Side-chain changes in an antibody against a Uma2 family endonuclease

The target is a Uma2 family endonuclease from a Candidatus Competibacteraceae bacterium.

Target sequence (residues cited without a prefix): MDLPCKAPKLITEVLNSTFFCKDRLKKRLAYQQIGSLEEYMRVAQEIRHVEIYRRTEDWQVSIHISGQVELRSVQFCLDIDELYTNID

Starting antibody Fv (heavy chain H: and light chain L:, each numbered sequentially): VH: EVQLVESGGGLVQPGGSLRLSCAASGFTSSAILMHWVRQAPGKGLEWVASIFTLFGLISYADSVKGRFTISADTSKNTAYLQMNSLRAEDTAVYYCARRPPYTSSGSGSRNYLAYWGQGTLVTVSS VL: DIQMTQSPSSLSASVGDRVTITCRASQSIRNNLAWYQQKPGKAPKLLIYSASTLQSGVPSRFSGSRSGTDFTLTISSLQPEDFATYYCQQFLLRLLRLTFGQGTKVEIK

A model of the two together, with the target as the first chain:
């Protein structure tokens, strides 16, 4: 474990197209133990795929491939279609 | 009131270094998505570098890659541009620009540069 | 990388004229294009975003349109305060890469 920074409210992890890494599950579970953390986001690089996990939703995943998603912890609205403009 | 203030410009000899700052106030988001854009005297706008702290992404124009370093301090809502190995062609007014990261409507998530500082002049001259 | 080809580089016009400026993207950017106005000694000012949406406080004589990868800024009746340089701009968020057109200077005829 290294703490990712001081007291993060949001952690973002950028994924590649080979997604079956057990270390990613281990990291996600470890991040959920960070008391300050409110949201965790995973972002695929080469396909339309964003995962959002929120403390207020008991860390249940929501998967976004289009439209907008609000990152409440940092007051930022992410447009998935803009994020993946050049990806089918 | 939203403001962006650049600082750190000045006169420097070729090969020298400068560090620019862009301090933001009036923004509610702790995420920084910020761009440095420069304009040489009598010339058009040229993108220089961007930082997006939400994704840990940094990007540079080819003309500055390897010489300039962009960074941010989210606790101060401030971004920086460290400029090394400066050349005469780097002479320009340097602007920082952002969009508001907080608008819940679809238009607010688009990356349009609604906020600009007034610029800081960098002159690289012997 | 996406190149933005803006034309013309300059034009001369009179107050009241209809002015049209174009930008062509080297590949599809959908509606992710913005237009800016810049006056000498000032920072650029956002006019239009999402290809056709007018920014708050911008006069309705400004409009934008898209046909494929071709984008157009139109000033329906040029006013004295509209003599300026105009830029188009695209931004690829995932790659964090931003490109301006070369600019169009609109001058008094």
């Amino acid at each position: 474990m290294d703490l990712p920074c001081k007291a993060p409210k949001l952690i973002t992890e950028v994924l590649n197209s080979t997604f079956f890494c057990k270390d990613r599950l281990k990291k996600r579970l470890a991040y959920q133990q960070i008391g300050s953390l409110e949201e965790y986001m995973r972002v695929a690089q080469e396909i339309r795929h964003v995962e959002i996990y929120r403390r207020t939703e008991d860390w249940q995943v929501s998967i976004h491939i289009s439209g907008q998603v609000e990152l409440r912890s940092v007051q930022f609205c992410l447009d998935i279609d803009e994020l993946y403009t050049n990806i089918d | 009131e939203v403001q962006l203030v650049e600082s750190g410009g000045g006169l420097v000899q070729p090969g020298g270094s400068l560090r620019l700052s862009c301090a933001a106030s009036g923004f509610t988001s702790s995420a920084i998505l910020m761009h440095w854009v420069r304009q040489a005297p009598g010339k058009g706008l040229e993108w220089v570098a961007s930082i997006f702290t939400l994704f840990g992404l940094i990007s540079y124009a080819d003309s500055v890659k390897g010489r300039f370093t962009i960074s941010a301090d989210t606790s101060k809502n401030t971004a920086y541009l460290q400029m090394n190995s400066l050349r005469a062609e780097d002479t320009a007014v340097y602007y920082c620009a952002r969009r508001p990261p907080y608008t819940s409507s679809g238009s607010g998530s688009r990356n349009y540069l609604a906020y600009w500082g007034q610029g800081t002049l960098v002159t690289v001259s012997s | 990388d996406i190149q933005m080809t803006q034309s013309p580089s300059s034009l001369s016009a009179s107050v009241g004229d209809r002015v049209t400026i174009t930008c062509r993207a080297s590949q599809s950017i959908r509606n992710n294009l913005a237009w800016y106005q810049q006056k000498p000694g000032k920072a650029p000012k956002l006019l239009i975003y999402s290809a056709s949406t007018l920014q708050s406080g911008v006069p309705s004589r400004f409009s934008g349109s898209r046909s494929g990868t071709d984008f157009t800024l139109t000033i329906s009746s040029l006013q004295p305060e509209d003599f300026a340089t105009y830029y188009c701009q695209q931004f690829l968020l995932r790659l964090l890469r931003l490109t301006f057109g070369q600019g169009t200077k609109v001058e008094i005829k």

All structures and outcomes described here come from computation, and none has been measured experimentally.

Step 1. Valine is put in place of H:Phe52, which rests against Phe76, and methionine in place of H:Phe55, which contacts Thr12, Met41, Val43, Leu78 and Leu83. Under these changes, the interface is predicted to become weaker. The variant cannot be placed reliably on the target. Lost aromatic packing may be responsible, but this step cannot separate the changes.

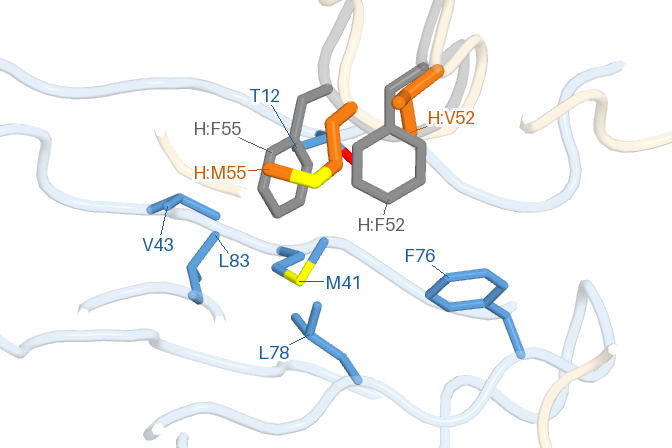
Valine in place of H:Phe52 and methionine in place of H:Phe55, overlaid on the earlier pose near Phe76, Met41 and Leu83, with old side chains gray, new ones orange and target residues blue. Each close-up shows one of several predicted models, with close polar atoms joined by dashes; the discussion ignores those that don't recur across predictions.

Step 2. Glycine goes in place of L:Arg94, which hydrogen-bonds to the Gln45 backbone and touches Leu83 and Ile87. Predicted binding remains comparable. The glycine forms a backbone-to-backbone hydrogen bond with Leu83, which may offset whatever the arginine contributes.

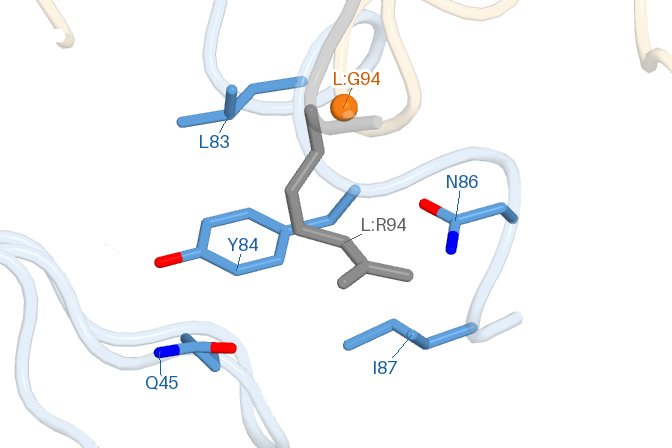
Glycine in place of L:Arg94, near Gln45, Leu83 and Ile87.

Step 3. Methionine stands in place of H:Leu54, and proline in place of H:Phe55. Beside the phenylalanine's hydrophobic patch, the leucine contacts Leu10, Met41, Leu71 and Phe76, and its backbone hydrogen-bonds to Thr12. In this variant, the modelled bond with the target is about as strong as in the best design so far. The binder shifts: the methionine meets Val74 and Phe76, and the proline Thr12 and Met41. New light-chain contacts with Asn86 may balance those lost at Val74 and Gln75.

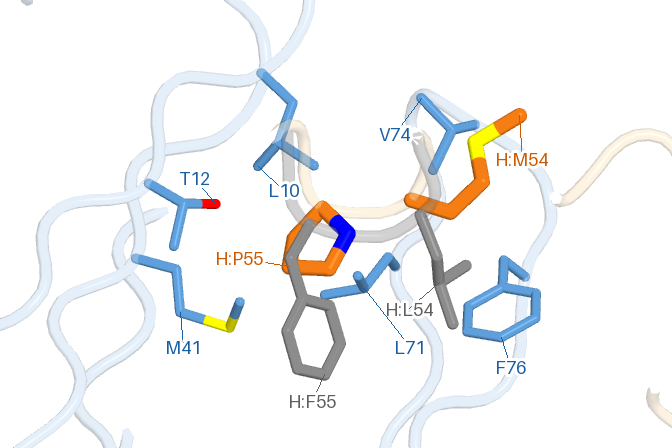
Methionine in place of H:Leu54 and proline in place of H:Phe55, near Thr12, Met41 and Phe76, with the old binder overlaid on the new pose.

Step 4. Histidine is put in place of L:Asn32, which hydrogen-bonds to Thr85. This leaves predicted affinity essentially as it is. The ring lies against Asp81, Glu82 and Thr85, and L:Arg94 gains a hydrogen bond to Asn86, apparently an even trade for the original bond.

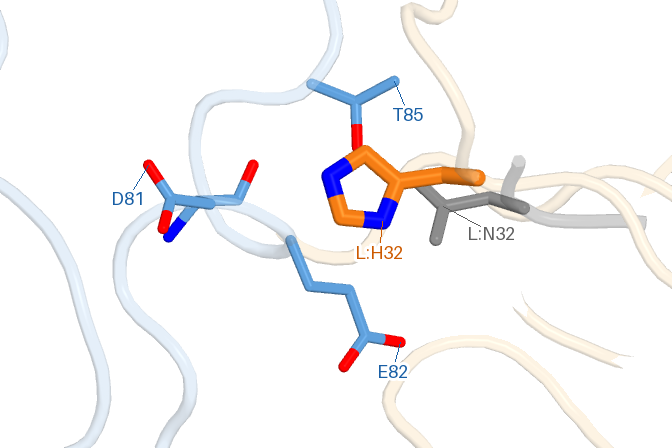
Histidine in place of L:Asn32, beside Asp81, Glu82 and Thr85.

Step 5. Proline goes in place of H:Arg99, which leans on Phe76, and serine in place of H:Gly106, whose backbone hydrogen-bonds to Gln68. The variant's affinity is estimated to be lower than that of the best design so far. No dependable binding arrangement emerges. Both changes restrict backbone freedom, so either could distort the third heavy-chain loop.

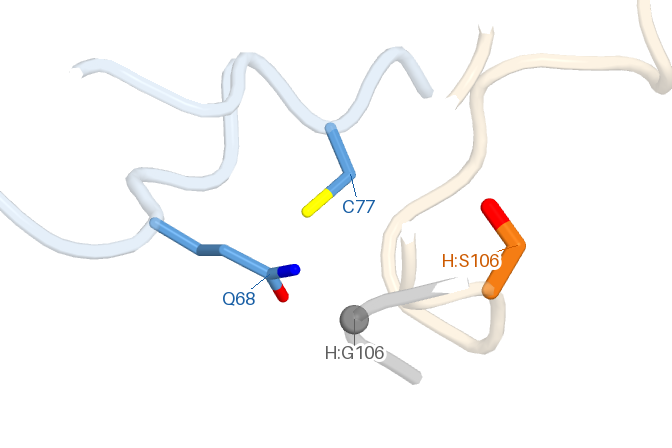
Serine in place of H:Gly106, overlaid on the earlier pose near Gln68 and Cys77.

Step 6. Tryptophan stands in place of H:Tyr102, which contacts Gln75, and asparagine in place of L:Arg94, the neighbour of Gln45, Leu83 and Ile87. Under this pair, the interface is expected to weaken. The complex is too uncertain to assign contacts. Since glycine is tolerated at L:94, the bulky tryptophan is a plausible cause, though it is not tested alone.

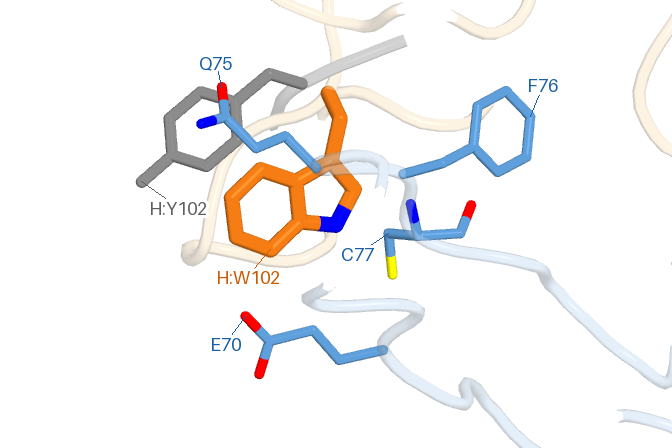
Tryptophan in place of H:Tyr102, near Glu70, Gln75, Phe76 and Cys77.

Step 7. Histidine is put in place of H:Ser105, which only grazes Gln68. Computed binding remains comparable. The histidine makes no lasting contact with the target, which suggests that this side chain matters little to the interface.

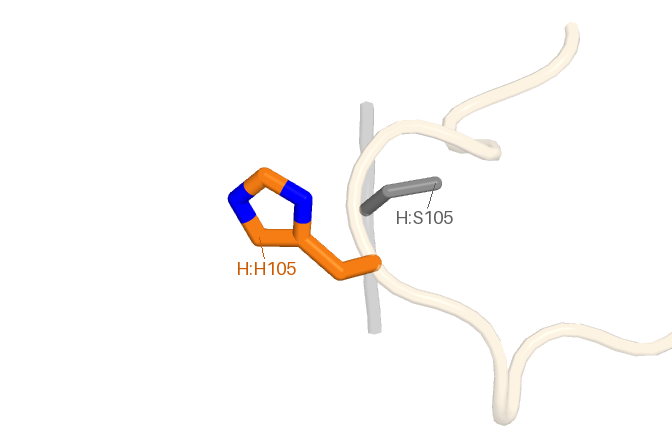
Histidine in place of H:Ser105, with no target residue close enough to draw.

Step 8. Phenylalanine goes in place of L:Arg94, removing the side chain that reaches Gln45, Leu83 and Ile87. In this variant, the predicted bond with the target is stronger than in the best design so far, and the change is carried forward. The ring settles among Val14, Val43, Ala44, Gln45, Leu83 and Tyr84, while L:Arg30 gains contact with Thr85. This largely nonpolar pocket probably favors a ring that it can bury over a charged side chain or an empty space.

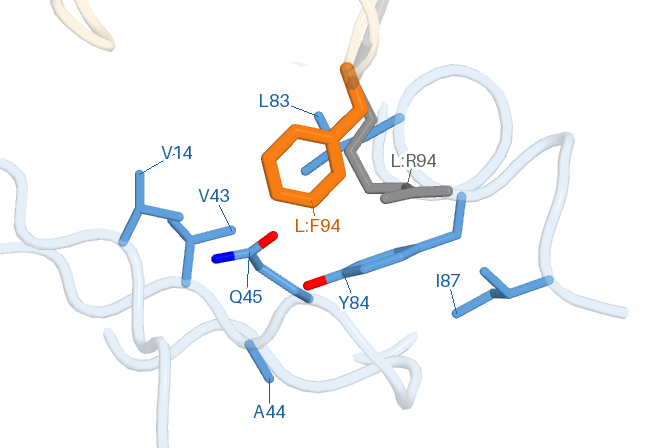
Phenylalanine in place of L:Arg94, among Val14, Val43, Ala44, Gln45, Leu83 and Tyr84.

Step 9. Glycine stands in place of L:Arg30, which touches Thr85 and forms a salt bridge with Asp88, but also lies near the like-charged Arg48. The change leaves computed affinity about the same. The glycine has no steady partner, and L:Leu92 loses contact with Thr85. Relief of repulsion may cancel these losses.

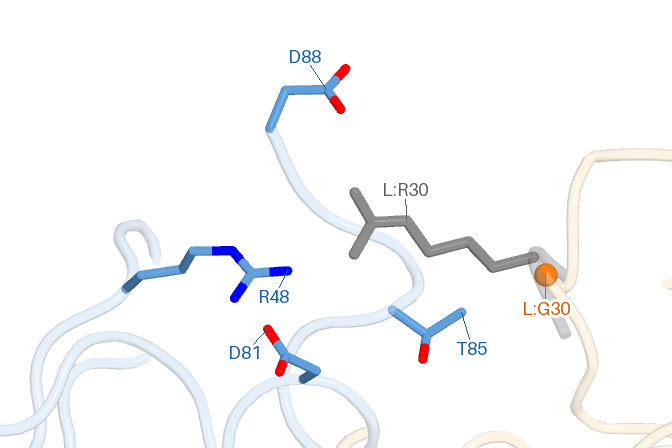
Glycine in place of L:Arg30, near Arg48, Thr85 and Asp88.

Step 10. Leucine is put in place of H:Arg110, which lies against Asp79. The variant's affinity is estimated to be close to that of the best design so far. The binder moves, and the leucine touches Leu83 while its backbone hydrogen-bonds to Glu82. These gains seem to offset contacts lost by H:Thr28, L:Leu92 and L:Leu93.

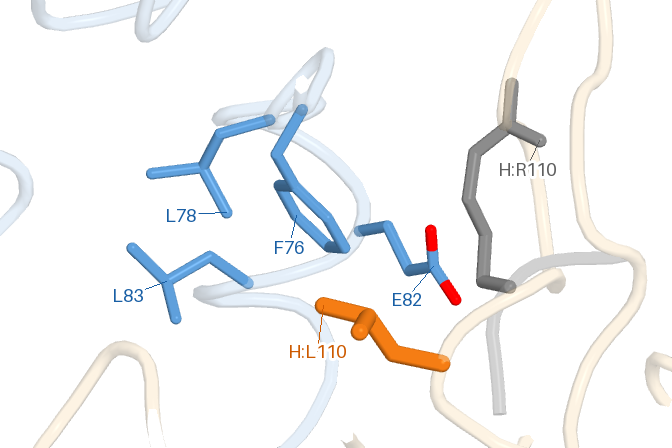
Leucine in place of H:Arg110, near Glu82 and Leu83, with the old binder overlaid on the new pose.

Step 11. Phenylalanine goes in place of H:Leu54, which sits among Leu10, Met41, Leu71 and Phe76. Under this change, the interface is predicted to become far weaker. No credible docking is found. The site probably lacks room for a rigid ring, whereas the flexible methionine of step 3 is accommodated alongside proline and a shift in pose.

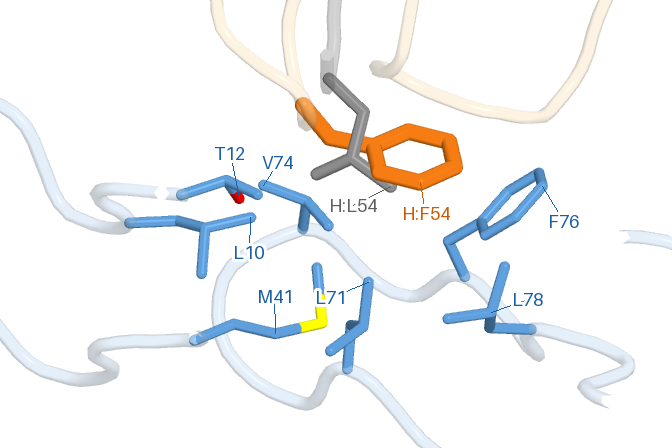
Phenylalanine in place of H:Leu54, among Leu10, Met41, Leu71 and Phe76.

Step 12. Tyrosine stands in place of H:Asn111, which hydrogen-bonds to Glu82, and serine in place of L:Gln27, which has no regular target contact. Predicted binding deteriorates. The tyrosine touches Glu82 without the hydrogen bond, and the serine stays clear of the target. Bonds from H:Thr28 to Gln75 and from H:Tyr102 to Glu70 also disappear. The tyrosine is the likelier cause, although neither change is isolated.

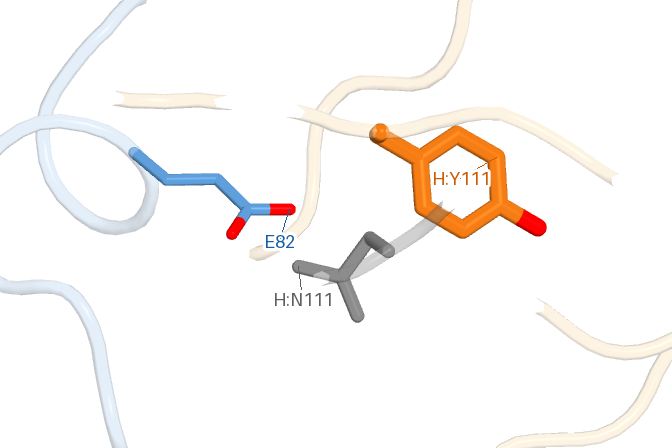
Tyrosine in place of H:Asn111, beside Glu82.

Step 13. Tyrosine is put in place of H:Ala31, which contacts Val74 and Phe76, and valine in place of L:Leu92, which contacts Thr85 and Asn86. In this variant, the modelled bond with the target is much weaker than in the best design so far. The binder's position is unresolved. The tyrosine may crowd a close-fitting site, but the shorter valine could also contribute.

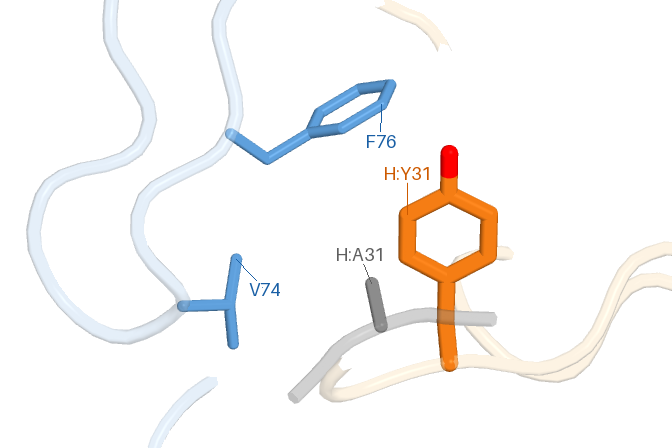
Tyrosine in place of H:Ala31, near Val74 and Phe76.

Step 14. Valine goes in place of H:Ser29, which hydrogen-bonds to the backbone of Val74 and Gln75. This sharply weakens predicted affinity. No trustworthy complex results, probably because valine adds branched bulk against the target backbone and has no hydroxyl to bond with it.

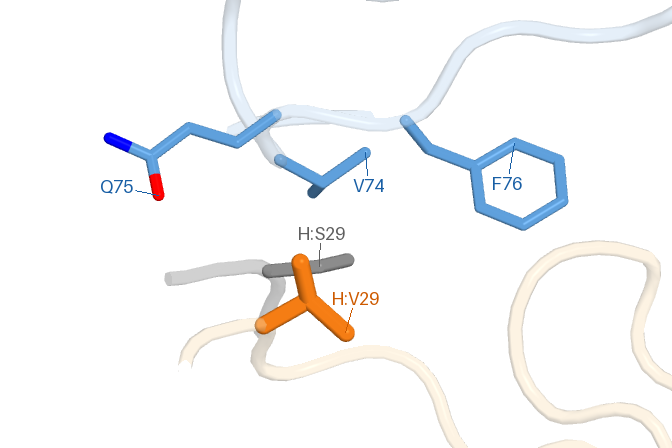
Valine in place of H:Ser29, near Val74, Gln75 and Phe76.

Step 15. Methionine alone stands in place of H:Phe55, which contacts Thr12, Met41, Val43, Leu78 and Leu83. The variant's affinity is estimated to be higher than that of the best design so far, and the change is kept. The methionine touches Val14, Val43 and Leu83, all also neighbours of L:Phe94, so its flexibility may let the two share this surface. The result points to valine at H:52 as the liability in step 1, although that variant lacks L:Phe94.

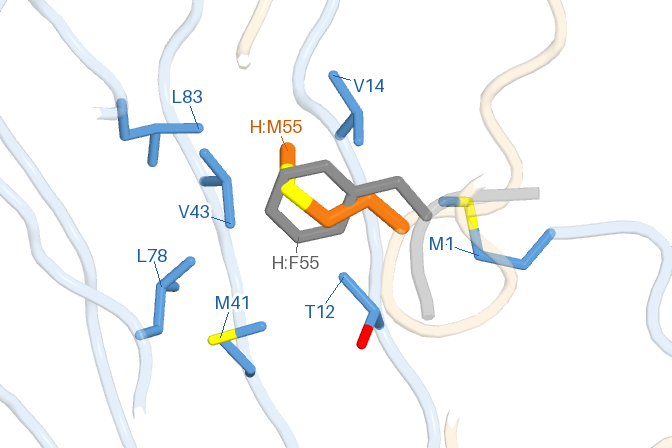
Methionine in place of H:Phe55, near Val14, Val43 and Leu83.

Step 16. Valine is put in place of H:Ala31, which meets Val74 and Phe76, and threonine in place of L:Ile29, which brushes Thr85. Under these changes, the interface is predicted to become stronger, and both are carried forward. The valine keeps the alanine's partners, perhaps with a snugger fit, and the threonine rests against Thr85. H:Arg99 gives up a salt bridge with Glu82 to engage Phe76 and the Cys77 backbone, while H:Ser29 and H:Ser30 lose some hydrogen bonding. Neither change can be credited separately.

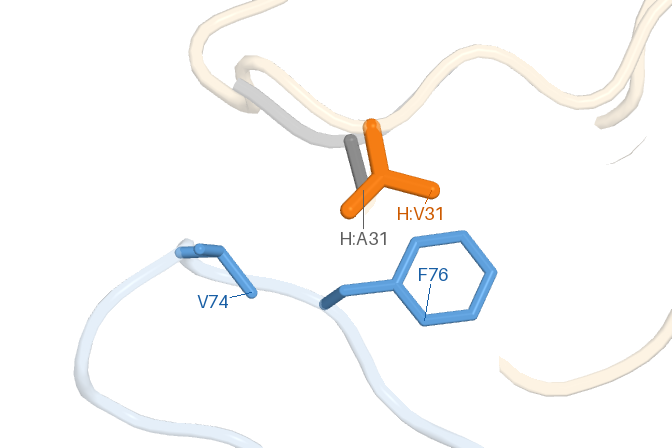
Valine in place of H:Ala31, against Val74 and Phe76.

Step 17. Threonine goes in place of L:Asn32, now only lightly in touch with Glu82 and Thr85. Computed binding remains comparable, and the change is not kept. The threonine contacts Thr85, H:Arg99 trades Phe76 for Glu82, and H:Thr28 loses its bond to Gln75. As with histidine here, gains and losses appear to cancel.

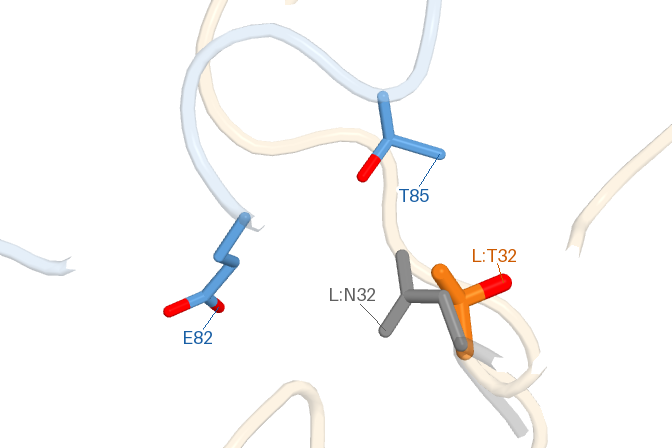
Threonine in place of L:Asn32, near Glu82 and Thr85.

The best design overall is that of step 16, which carries H:Val31, H:Met55, L:Thr29 and L:Phe94. It is predicted to bind far better than the starting design, and its interface is modelled with confidence.

Final sequence: VH: EVQLVESGGGLVQPGGSLRLSCAASGFTSSVILMHWVRQAPGKGLEWVASIFTLMGLISYADSVKGRFTISADTSKNTAYLQMNSLRAEDTAVYYCARRPPYTSSGSGSRNYLAYWGQGTLVTVSS VL: DIQMTQSPSSLSASVGDRVTITCRASQSTRNNLAWYQQKPGKAPKLLIYSASTLQSGVPSRFSGSRSGTDFTLTISSLQPEDFATYYCQQFLLFLLRLTFGQGTKVEIK

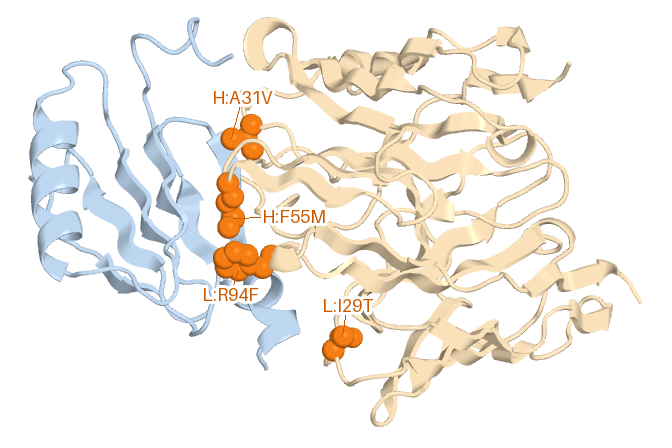
The whole final complex, with the target pale blue, the binder pale orange and the side chains that differ from the start as orange spheres.

Against this target, the predictions favor nonpolar side chains matched in size to their sites. The surface around Val14, Val43, Leu83 and Tyr84 suits an aromatic ring at L:94 with a flexible methionine at H:55. The patch formed by Leu10, Met41, Leu71 and Phe76 suits leucine at H:54. Phe76 is also covered by H:Phe52 and by a small hydrophobic residue at H:31, where valine is favored in combination with L:Thr29.

Among polar contacts, the predictions favor a serine hydroxyl at H:29 for the Val74 backbone and, less certainly, asparagine at H:111 for Glu82. Positions H:105, H:110, L:30 and L:32 tolerate the changes tried without benefit. The clearest things to avoid are a ring at H:54 and valine at H:29. Large aromatics at H:31, H:102 and H:111, valine at H:52 or L:92, asparagine at L:94, and proline at H:99 with serine at H:106 also warrant caution, though the evidence for these comes only from paired changes.